Designing a nanobody against glutaredoxin from Endozoicomonas montiporae

The target is a glutaredoxin from Endozoicomonas montiporae, and the binder is a nanobody of 113 residues. Nothing here is measured: every structure and every outcome is a computed prediction.

Target sequence: MRITMVKKRMADGLHCKKCIDVQKRLEESGFVSRITHFADYVENDAGSEGALLADYYQVDKAPFFIVEEEGKEARIYTIYFKLVKDVLEKTAA

Starting design: EVQLVESGGGVVQPGGSLRLSCVASRITISTTAMAWYRQTPGNQRDWLATITDRGRTKYADSVKGRFTVSRDNAKNTVYLQMNSLRPEDTALYYCRDVRYGYWGQGTLVTVSS

The two are predicted to dock like this:
């Protein structure tokens, strides 16, 4: 299982407030180690990794999560609580 | 292991054309978007173009109208047609898989008189 977290990086170089809050929740819950990859959506950089992923999956919110399992279609979560209930609590680390 | 191998680079005069290829192995390009970047020494890689698995394309303003990205899923290959080349297009050109983040090793394009 591969879980990518895409965070928006603002023009000032800082992550968006919701991205920071969700990152803190991941750290406090002990789930942060379940995230296998982090990608930045850099504001005004269409070539940034997160921007390409957001365009490919047609996501207009940040942060979001991409959950990939062999032989399955990718699952997109834009709501942290849903990621926890559907994926993180239901699967082994 | 996944490999992306670019080819088709070379030396061309200003105003000329080149077609770059990126052949993928151990990844099926029909399940990902593919992108092209270029890099000059001492600089970050610049994004040029993306083509999705459904064929939707996007281009950086610097190359729009001159470069065309395309794909041939039967050959597991993505292409970059470069027309009206300028000296500032001189760079190492990379393809990238968007979904999984693999990079090729690059092919050199030199535009000089």
């Amino acid at each position: 299982m591969r879980i990518t977290m895409v965070k928006k990086r603002m023009a000032d170089g800082l992550h968006c407030k919701k991205c920071i809050d969700v990152q803190k929740r991941l750290e406090e819950s002990g789930f942060v180690s379940r995230i296998t990859h982090f990608a930045d959506y850099v504001e005004n950089d269409a070539g940034s990794e997160g921007a390409l992923l957001a365009d490919y999956y047609q996501v207009d919110k940040a942060p979001f999560f991409i959950v990939e399992e062999e032989g399955k279609e990718a699952r997109i979560y834009t709501i942290y609580f849903k990621l926890v209930k559907d994926v993180l609590e239901k699967t082994a680390a | 292991e996944v490999q992306l191998v670019e080819s088709g680079g070379g030396v061309v005069q200003p105003g000329g054309s080149l077609r770059l290829s990126c052949v993928a192995s151990r990844i099926t390009i029909s399940t990902t978007a593919m992108a092209w970047y270029r890099q000059t020494p001492g600089n970050q890689r610049d994004w040029l173009a993306t083509i999705t698995d459904r064929g939707r394309t996007k281009y950086a303003d610097s190359v729009k109208g001159r470069f065309t990205v395309s794909r041939d899923n039967a050959k597991n290959t993505v292409y970059l047609q470069m027309n009206s080349l300028r000296p500032e297009d001189t760079a190492l050109y990379y393809c990238r898989d968007v979904r999984y983040g693999y990079w090729g090793q690059g092919t050199l394009v030199t535009v000089s008189s």

Residues are numbered sequentially along each chain, without an antibody numbering scheme. The starting design sits on a mostly helical stretch of the target, with two of its binding loops, CDR1 and CDR2, gathered around target Y56. Binder T31 makes a backbone hydrogen bond to this tyrosine, binder A33 rests against it, and binder D53 both touches it and hydrogen-bonds to it. Next door, binder R56 and K58 form salt bridges with target D55.

The nanobody's framework residues Y37 and W47 together cover target A46, G47 and L52. In CDR3, binder R96 pairs with target E49, binder V98 lies against target L52 and L53, and binder R99 reaches target R2, Y57 and E68. Each design below makes one replacement in the template, meaning the best binder so far.

1. Per the model, V98M probably lowers affinity for the target sharply. In the template, this CDR3 valine nestles against target L52 and L53, whereas with methionine the binder cannot be placed reliably. Both side chains are hydrophobic, so the likely problem is shape, with a long, flexible chain standing in for a compact, branched one. Valine stays.

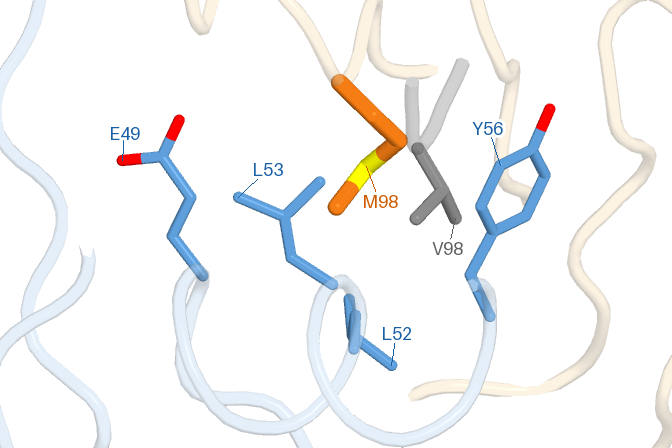
The V98M replacement near target E49, L52, L53 and Y56, with the old side chain in gray, the new one in orange and target residues in blue. Here and below, any dashes link polar atoms that lie close in one sampled model; the text goes by what most predictions agree on, which may be fewer bonds.

2. My guess from the prediction is that R99N weakens binding. Asparagine at this CDR3 position keeps the backbone hydrogen bond to target R2 and the hydrogen bond to target Y57, and it touches target Y56. However, the salt bridge to target E68 goes, and binder V98 loses touch with target L53. Either the lost charge or the shorter reach could be responsible. The template keeps arginine.

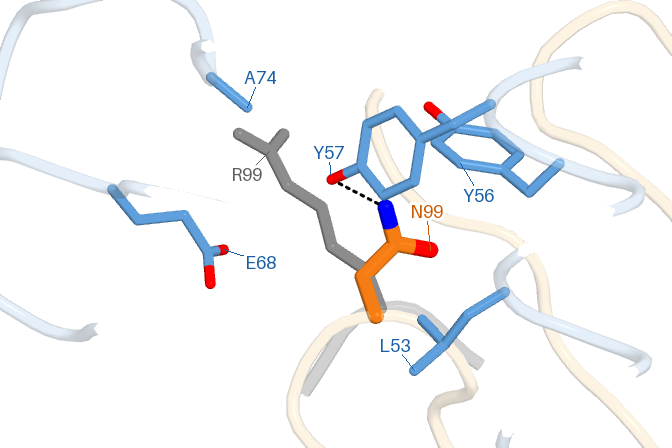
R99N shown with target L53, Y56, Y57, E68 and A74.

3. The T32I variant is predicted to associate with the target less readily than the template. This CDR1 threonine only grazes target Y56, and isoleucine makes no lasting contact. Elsewhere, binder T52 settles against target Y56 while binder R99 loses its hydrogen bond to target Y57. The cost may therefore be indirect, arising from how the loops sit. The replacement is dropped.

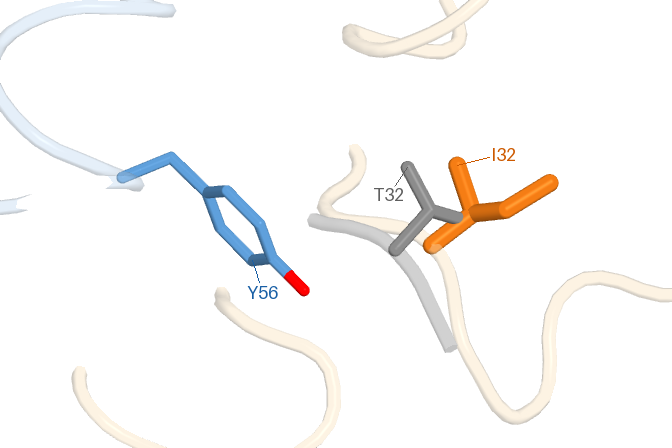
T32I shown with target Y56.

4. According to the model, T32N probably boosts affinity. Like threonine, asparagine only brushes target Y56, so the contacts do not explain the gain. Set beside isoleucine, the result suggests that a small polar side chain suits this part of CDR1, perhaps by supporting the shape of the loop. The T32N design becomes the template.

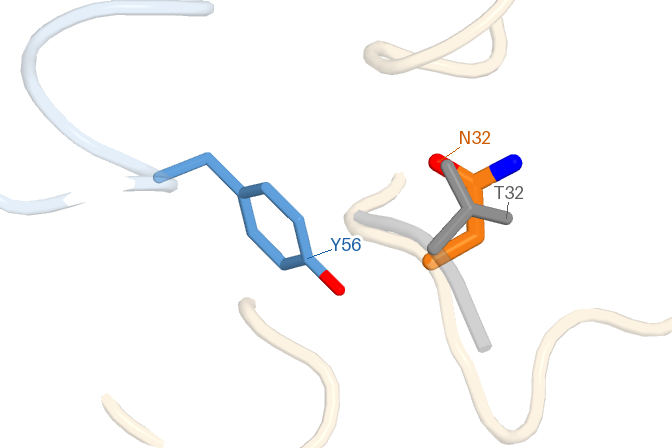
T32N shown with target Y56.

5. I expect that T31I leaves binding about unchanged. This CDR1 residue hydrogen-bonds to target Y56 through its backbone, and isoleucine keeps that bond. A main-chain contact can survive a change of side chain as long as the loop holds its shape, which probably accounts for the tolerance. With no clear gain, threonine stays.

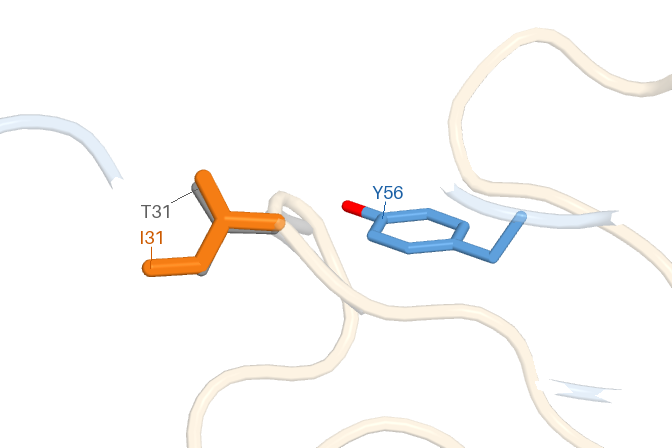
T31I beside target Y56.

6. The D53L variant is predicted to associate far less readily than the template. The CDR2 aspartate lies against target Y56 and hydrogen-bonds to it, but with leucine no dependable arrangement of the complex emerges. Leucine is similarly branched and has neither charge nor side-chain hydrogen-bonding atoms, so polarity appears to matter here. Aspartate is retained.

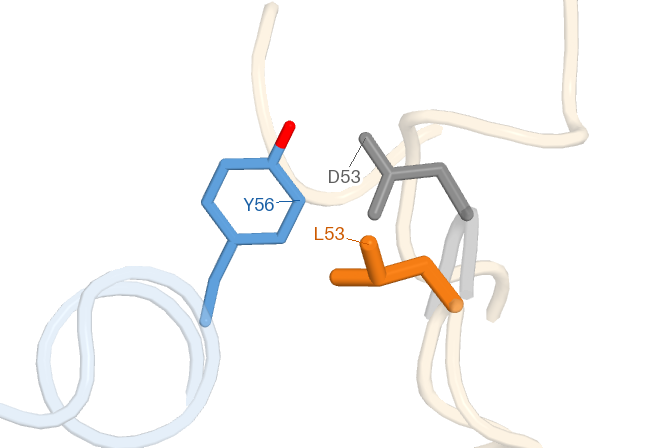
D53L beside target Y56.

7. Per the model, R56H probably lowers affinity. The binder's CDR2 arginine holds target D55 twice, through a salt bridge to its side chain and a hydrogen bond to its backbone. Histidine makes no stable contact, and binder K58 also stops pressing against that aspartate. Being shorter and mostly uncharged, histidine is plausibly a poor partner for this acidic spot. The template is unchanged.

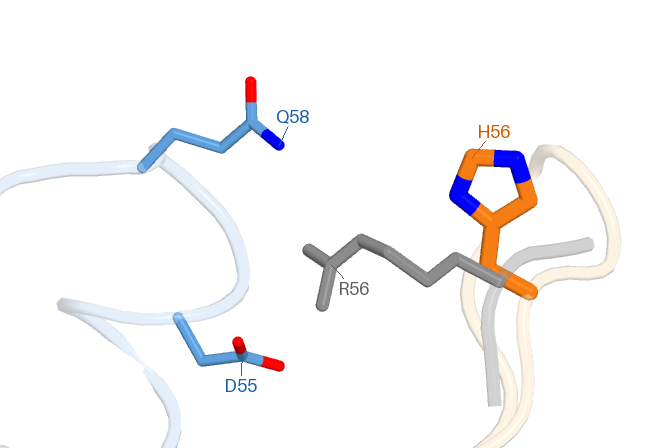
R56H shown with target D55 and Q58.

8. My reading of the prediction is that V98A greatly weakens binding. Alanine lacks the two methyl groups with which valine can reach target L52 and L53, and the model no longer settles on a way to dock the binder. Since the longer methionine also fares badly, this hydrophobic patch seems to need a close fit. Valine stays.

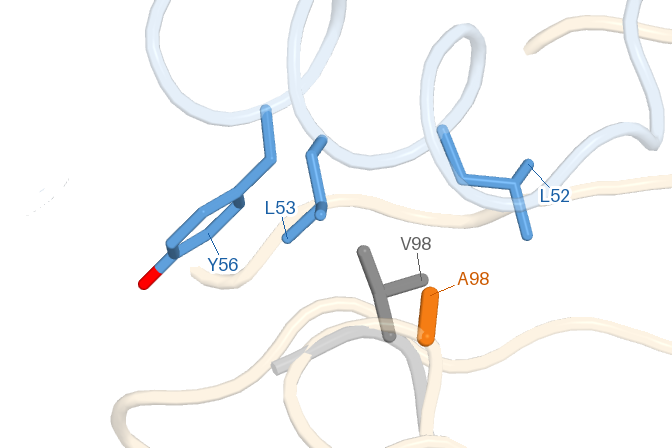
The V98A variant laid onto the template's pose, with target L52, L53 and Y56.

9. The R96F variant is modelled as associating much less readily than the template. In the current template, this CDR3 arginine only skims target G47, E49 and L52, yet phenylalanine leaves the binder without a trustworthy placement. Such light contacts hardly explain so large a loss. Possibly the positive charge near target E49 helps, or a rigid ring does not fit. The design is set aside.

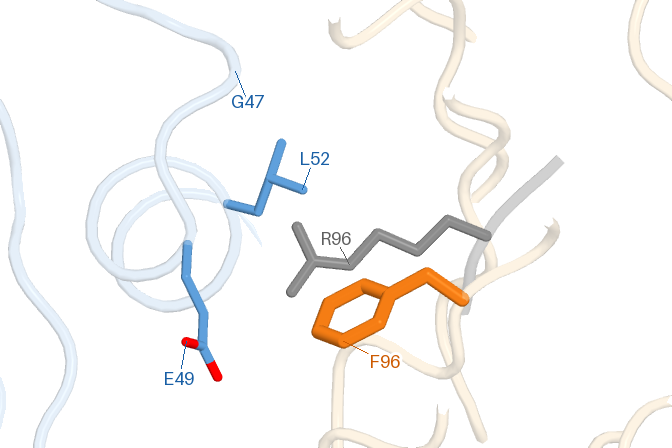
R96F shown with target G47, E49 and L52.

10. The model indicates that Y100T probably lowers affinity a great deal. The CDR3 tyrosine has only glancing contact with target R2 and E68, and threonine even gains a backbone hydrogen bond to target R2. But binder R99 loses its contacts with target Y56 and Y57 and leans on target E68, while binder Y37 loosens from target G47. The aromatic ring may help position its neighbours, and it is kept.

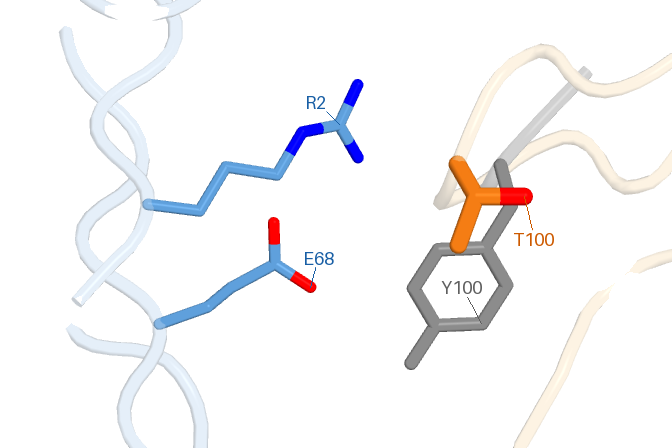
Y100T shown with target R2 and E68.

11. I expect that D53M weakens binding severely. Methionine keeps neither of the aspartate's contacts with target Y56. The losses spread: binder R56 gives up its hydrogen bond to the backbone of target D55, binder K58 no longer rests on that residue, and binder Y37 loosens from target G47. As with leucine, a hydrophobic side chain seems unable to do this aspartate's job in CDR2. The template stands.

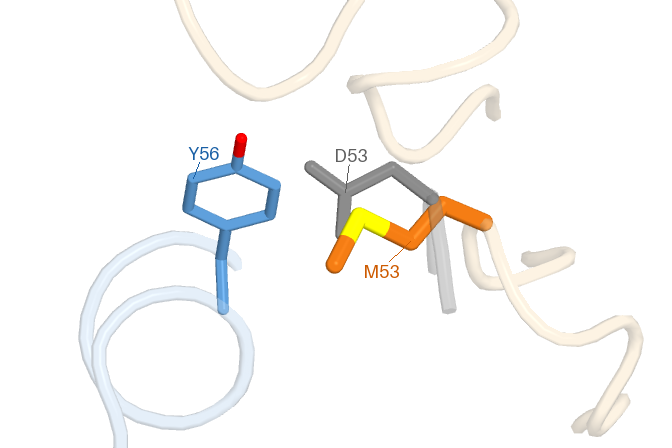
D53M beside target Y56.

12. The R99K variant is predicted to associate about as readily as the template. Lysine keeps the backbone hydrogen bond to target R2 and lies against target Y56, as arginine does in this template. It loses the hydrogen bond to target Y57 and the salt bridge to target E68 at no evident cost. The missing salt bridge alone is therefore unlikely to explain the asparagine result. Arginine remains.

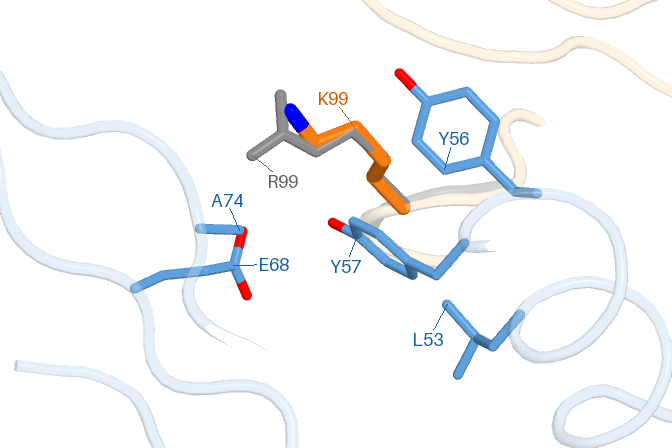
R99K shown with target L53, Y56, Y57, E68 and A74.

13. Per the model, N32F probably reduces affinity. Where asparagine just grazes target Y56, phenylalanine presses against target L53, Y56 and Y57. In exchange, binder T31 loses its hydrogen bond to target Y56, binder V98 and K58 lose packing on target L53 and D55 respectively, and binder R99 comes close to the like-charged target R2. The ring seems to gain its contacts by displacing more useful ones. Asparagine stays.

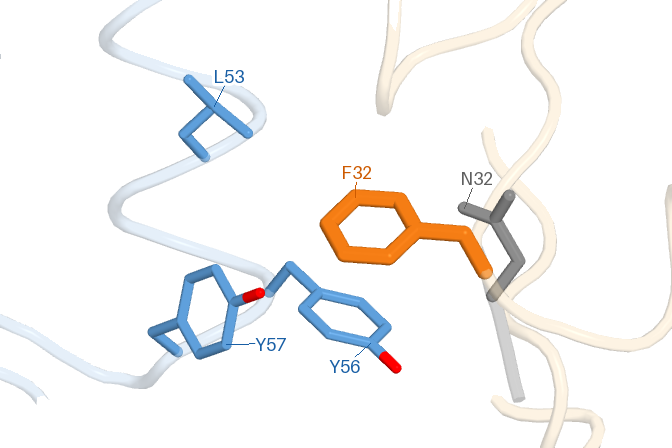
N32F shown with target L53, Y56 and Y57.

14. My guess from the model is that R96N weakens binding. The arginine's light contacts with target G47, E49 and L52 vanish with asparagine. The framework also shifts, as binder Y37 and W47 meet target L52 and Y37 eases off target G47. With both an aromatic and a small polar residue doing worse, arginine's length or charge probably contributes. It stays in the template.

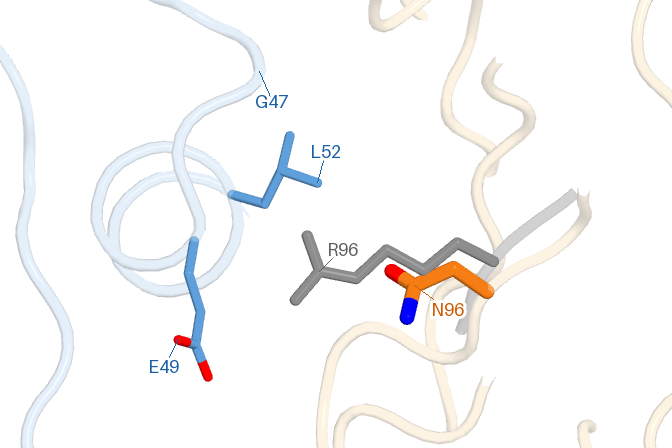
R96N shown with target G47, E49 and L52.

15. The V98Y variant is computed to associate far less readily than the template. The binder docks differently, with tyrosine against target L53 and Y56 and a backbone hydrogen bond to target Y57, while valine's contact with target L52 is gone. The original site presumably has no room for the ring, in keeping with the close fit suggested by methionine and alanine. Valine is retained.

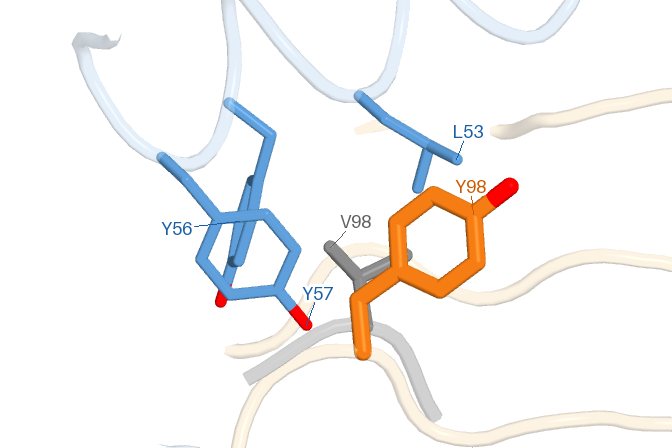
V98Y with the old binder laid onto the new pose, showing target L53, Y56 and Y57.

16. According to the model, R99L probably does little to alter affinity. Leucine keeps the backbone hydrogen bond to target R2 and lies against target Y56 and Y57, without arginine's polar links to target Y57 and E68. Charge thus looks dispensable. Arginine, lysine and leucine all offer more aliphatic surface than asparagine, which may be what this site rewards. The template keeps arginine.

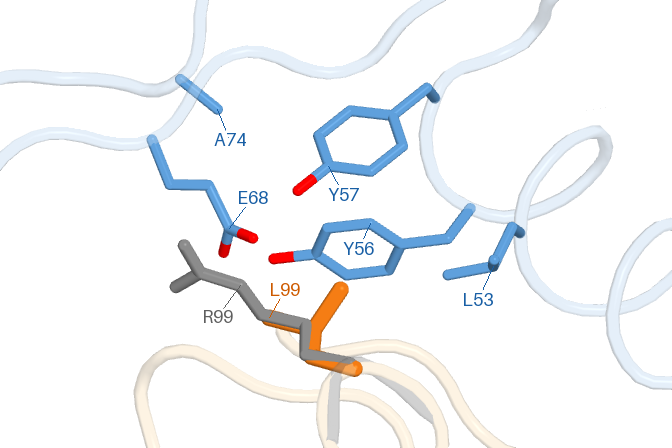
R99L shown with target L53, Y56, Y57, E68 and A74.

17. I expect that T52S leaves binding much as it is. Serine lacks a methyl group and loses this CDR2 threonine's contact with target Y56, while binder T50 picks up target L52. Binder D53 also loses its hydrogen bond to target Y56, and binder R56 and K58 each lose a contact with target D55. The neutral outcome suggests that the aspartate's value goes beyond that one hydrogen bond. Threonine stays.

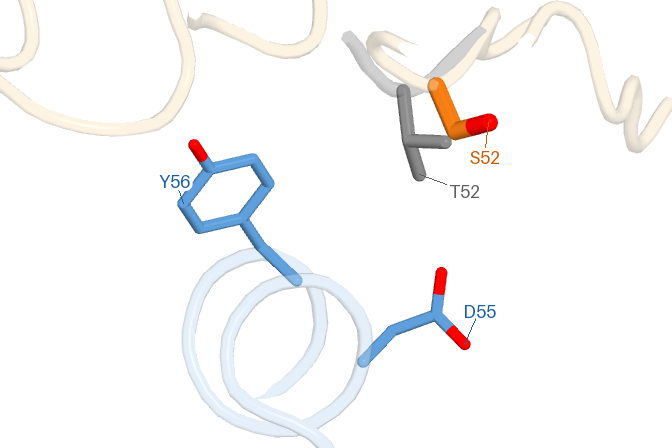
T52S shown with target D55 and Y56.

18. The G55D variant is predicted to associate more readily than the template. Neither glycine nor aspartate at this position in the binder's CDR2 makes a lasting contact with the target, so no direct contact explains the gain. Aspartate might restrain a flexible turn or interact with nearby binder arginines, though that is speculation. This design becomes the template, now carrying T32N+G55D.

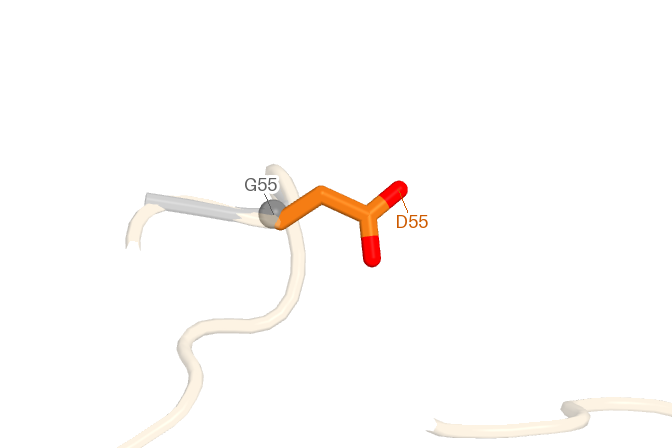
G55D in the binder, with no target residue close enough to be drawn.

19. Per the model, R99W probably lowers affinity steeply. Arginine contacts target R2, Y56, Y57 and E68, whereas the tryptophan variant has no convincing docked position. Because uncharged leucine is tolerated, the bulk and rigidity of the double ring are a likelier cause than the lost charge. The replacement is not kept.

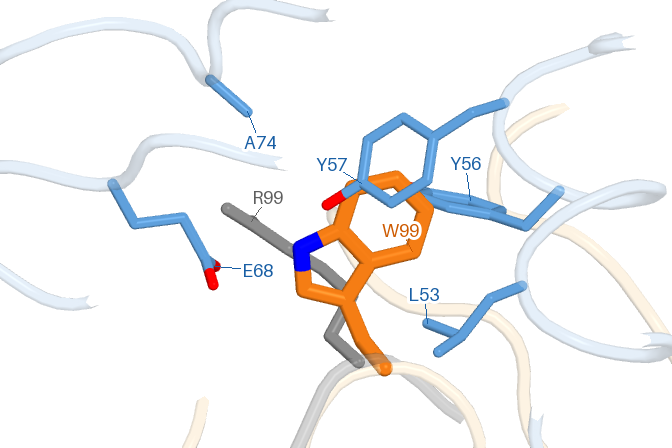
The R99W variant laid onto the template's pose, with target L53, Y56, Y57, E68 and A74.

The best design overall is T32N+G55D. It is predicted to bind far better than the starting design, and its interface is modelled with confidence.

Final design: EVQLVESGGGVVQPGGSLRLSCVASRITISTNAMAWYRQTPGNQRDWLATITDRDRTKYADSVKGRFTVSRDNAKNTVYLQMNSLRPEDTALYYCRDVRYGYWGQGTLVTVSS

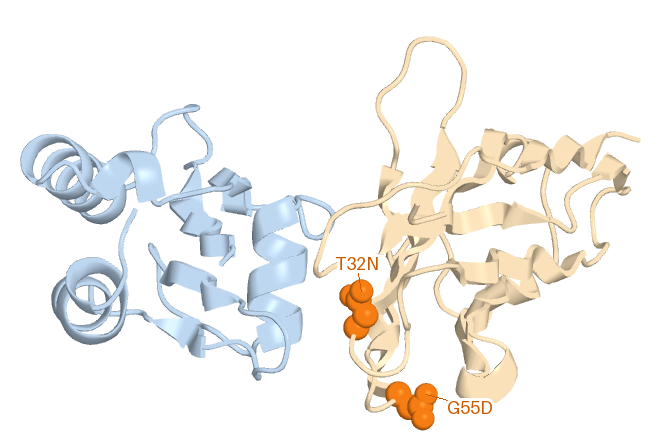
The whole final complex, with the target in pale blue, the binder in pale orange and the side chains of T32N+G55D as orange spheres.

The predictions favor a binder that surrounds target Y56, covers target L52 and L53, and offers positive charge to target D55 and E49. In the final design, binder T31, A33, T52, D53 and R99 enclose the tyrosine, while framework Y37 and W47 hold the target loop at A46 and G47. The clearest preferences in the binder are for a compact, branched valine at 98 and a polar aspartate at 53. Arginine is favored at 56, where it shares target D55 with binder K58, and at 96, facing target E49. Tyrosine is strongly favored over threonine at binder position 100, despite its slight contact.

There is more freedom at binder positions 31 and 52, which accept isoleucine and serine respectively, and at 99, where arginine, lysine and leucine serve about equally. Both predicted gains come from small polar residues with little or no target contact, asparagine at binder position 32 and aspartate at 55. The predictions argue against resizing the binder's side chain at 98, placing hydrophobic residues at 32 or 53, shortening the arginines at 56 or 96, or putting asparagine or a bulky aromatic ring at 96 or 99.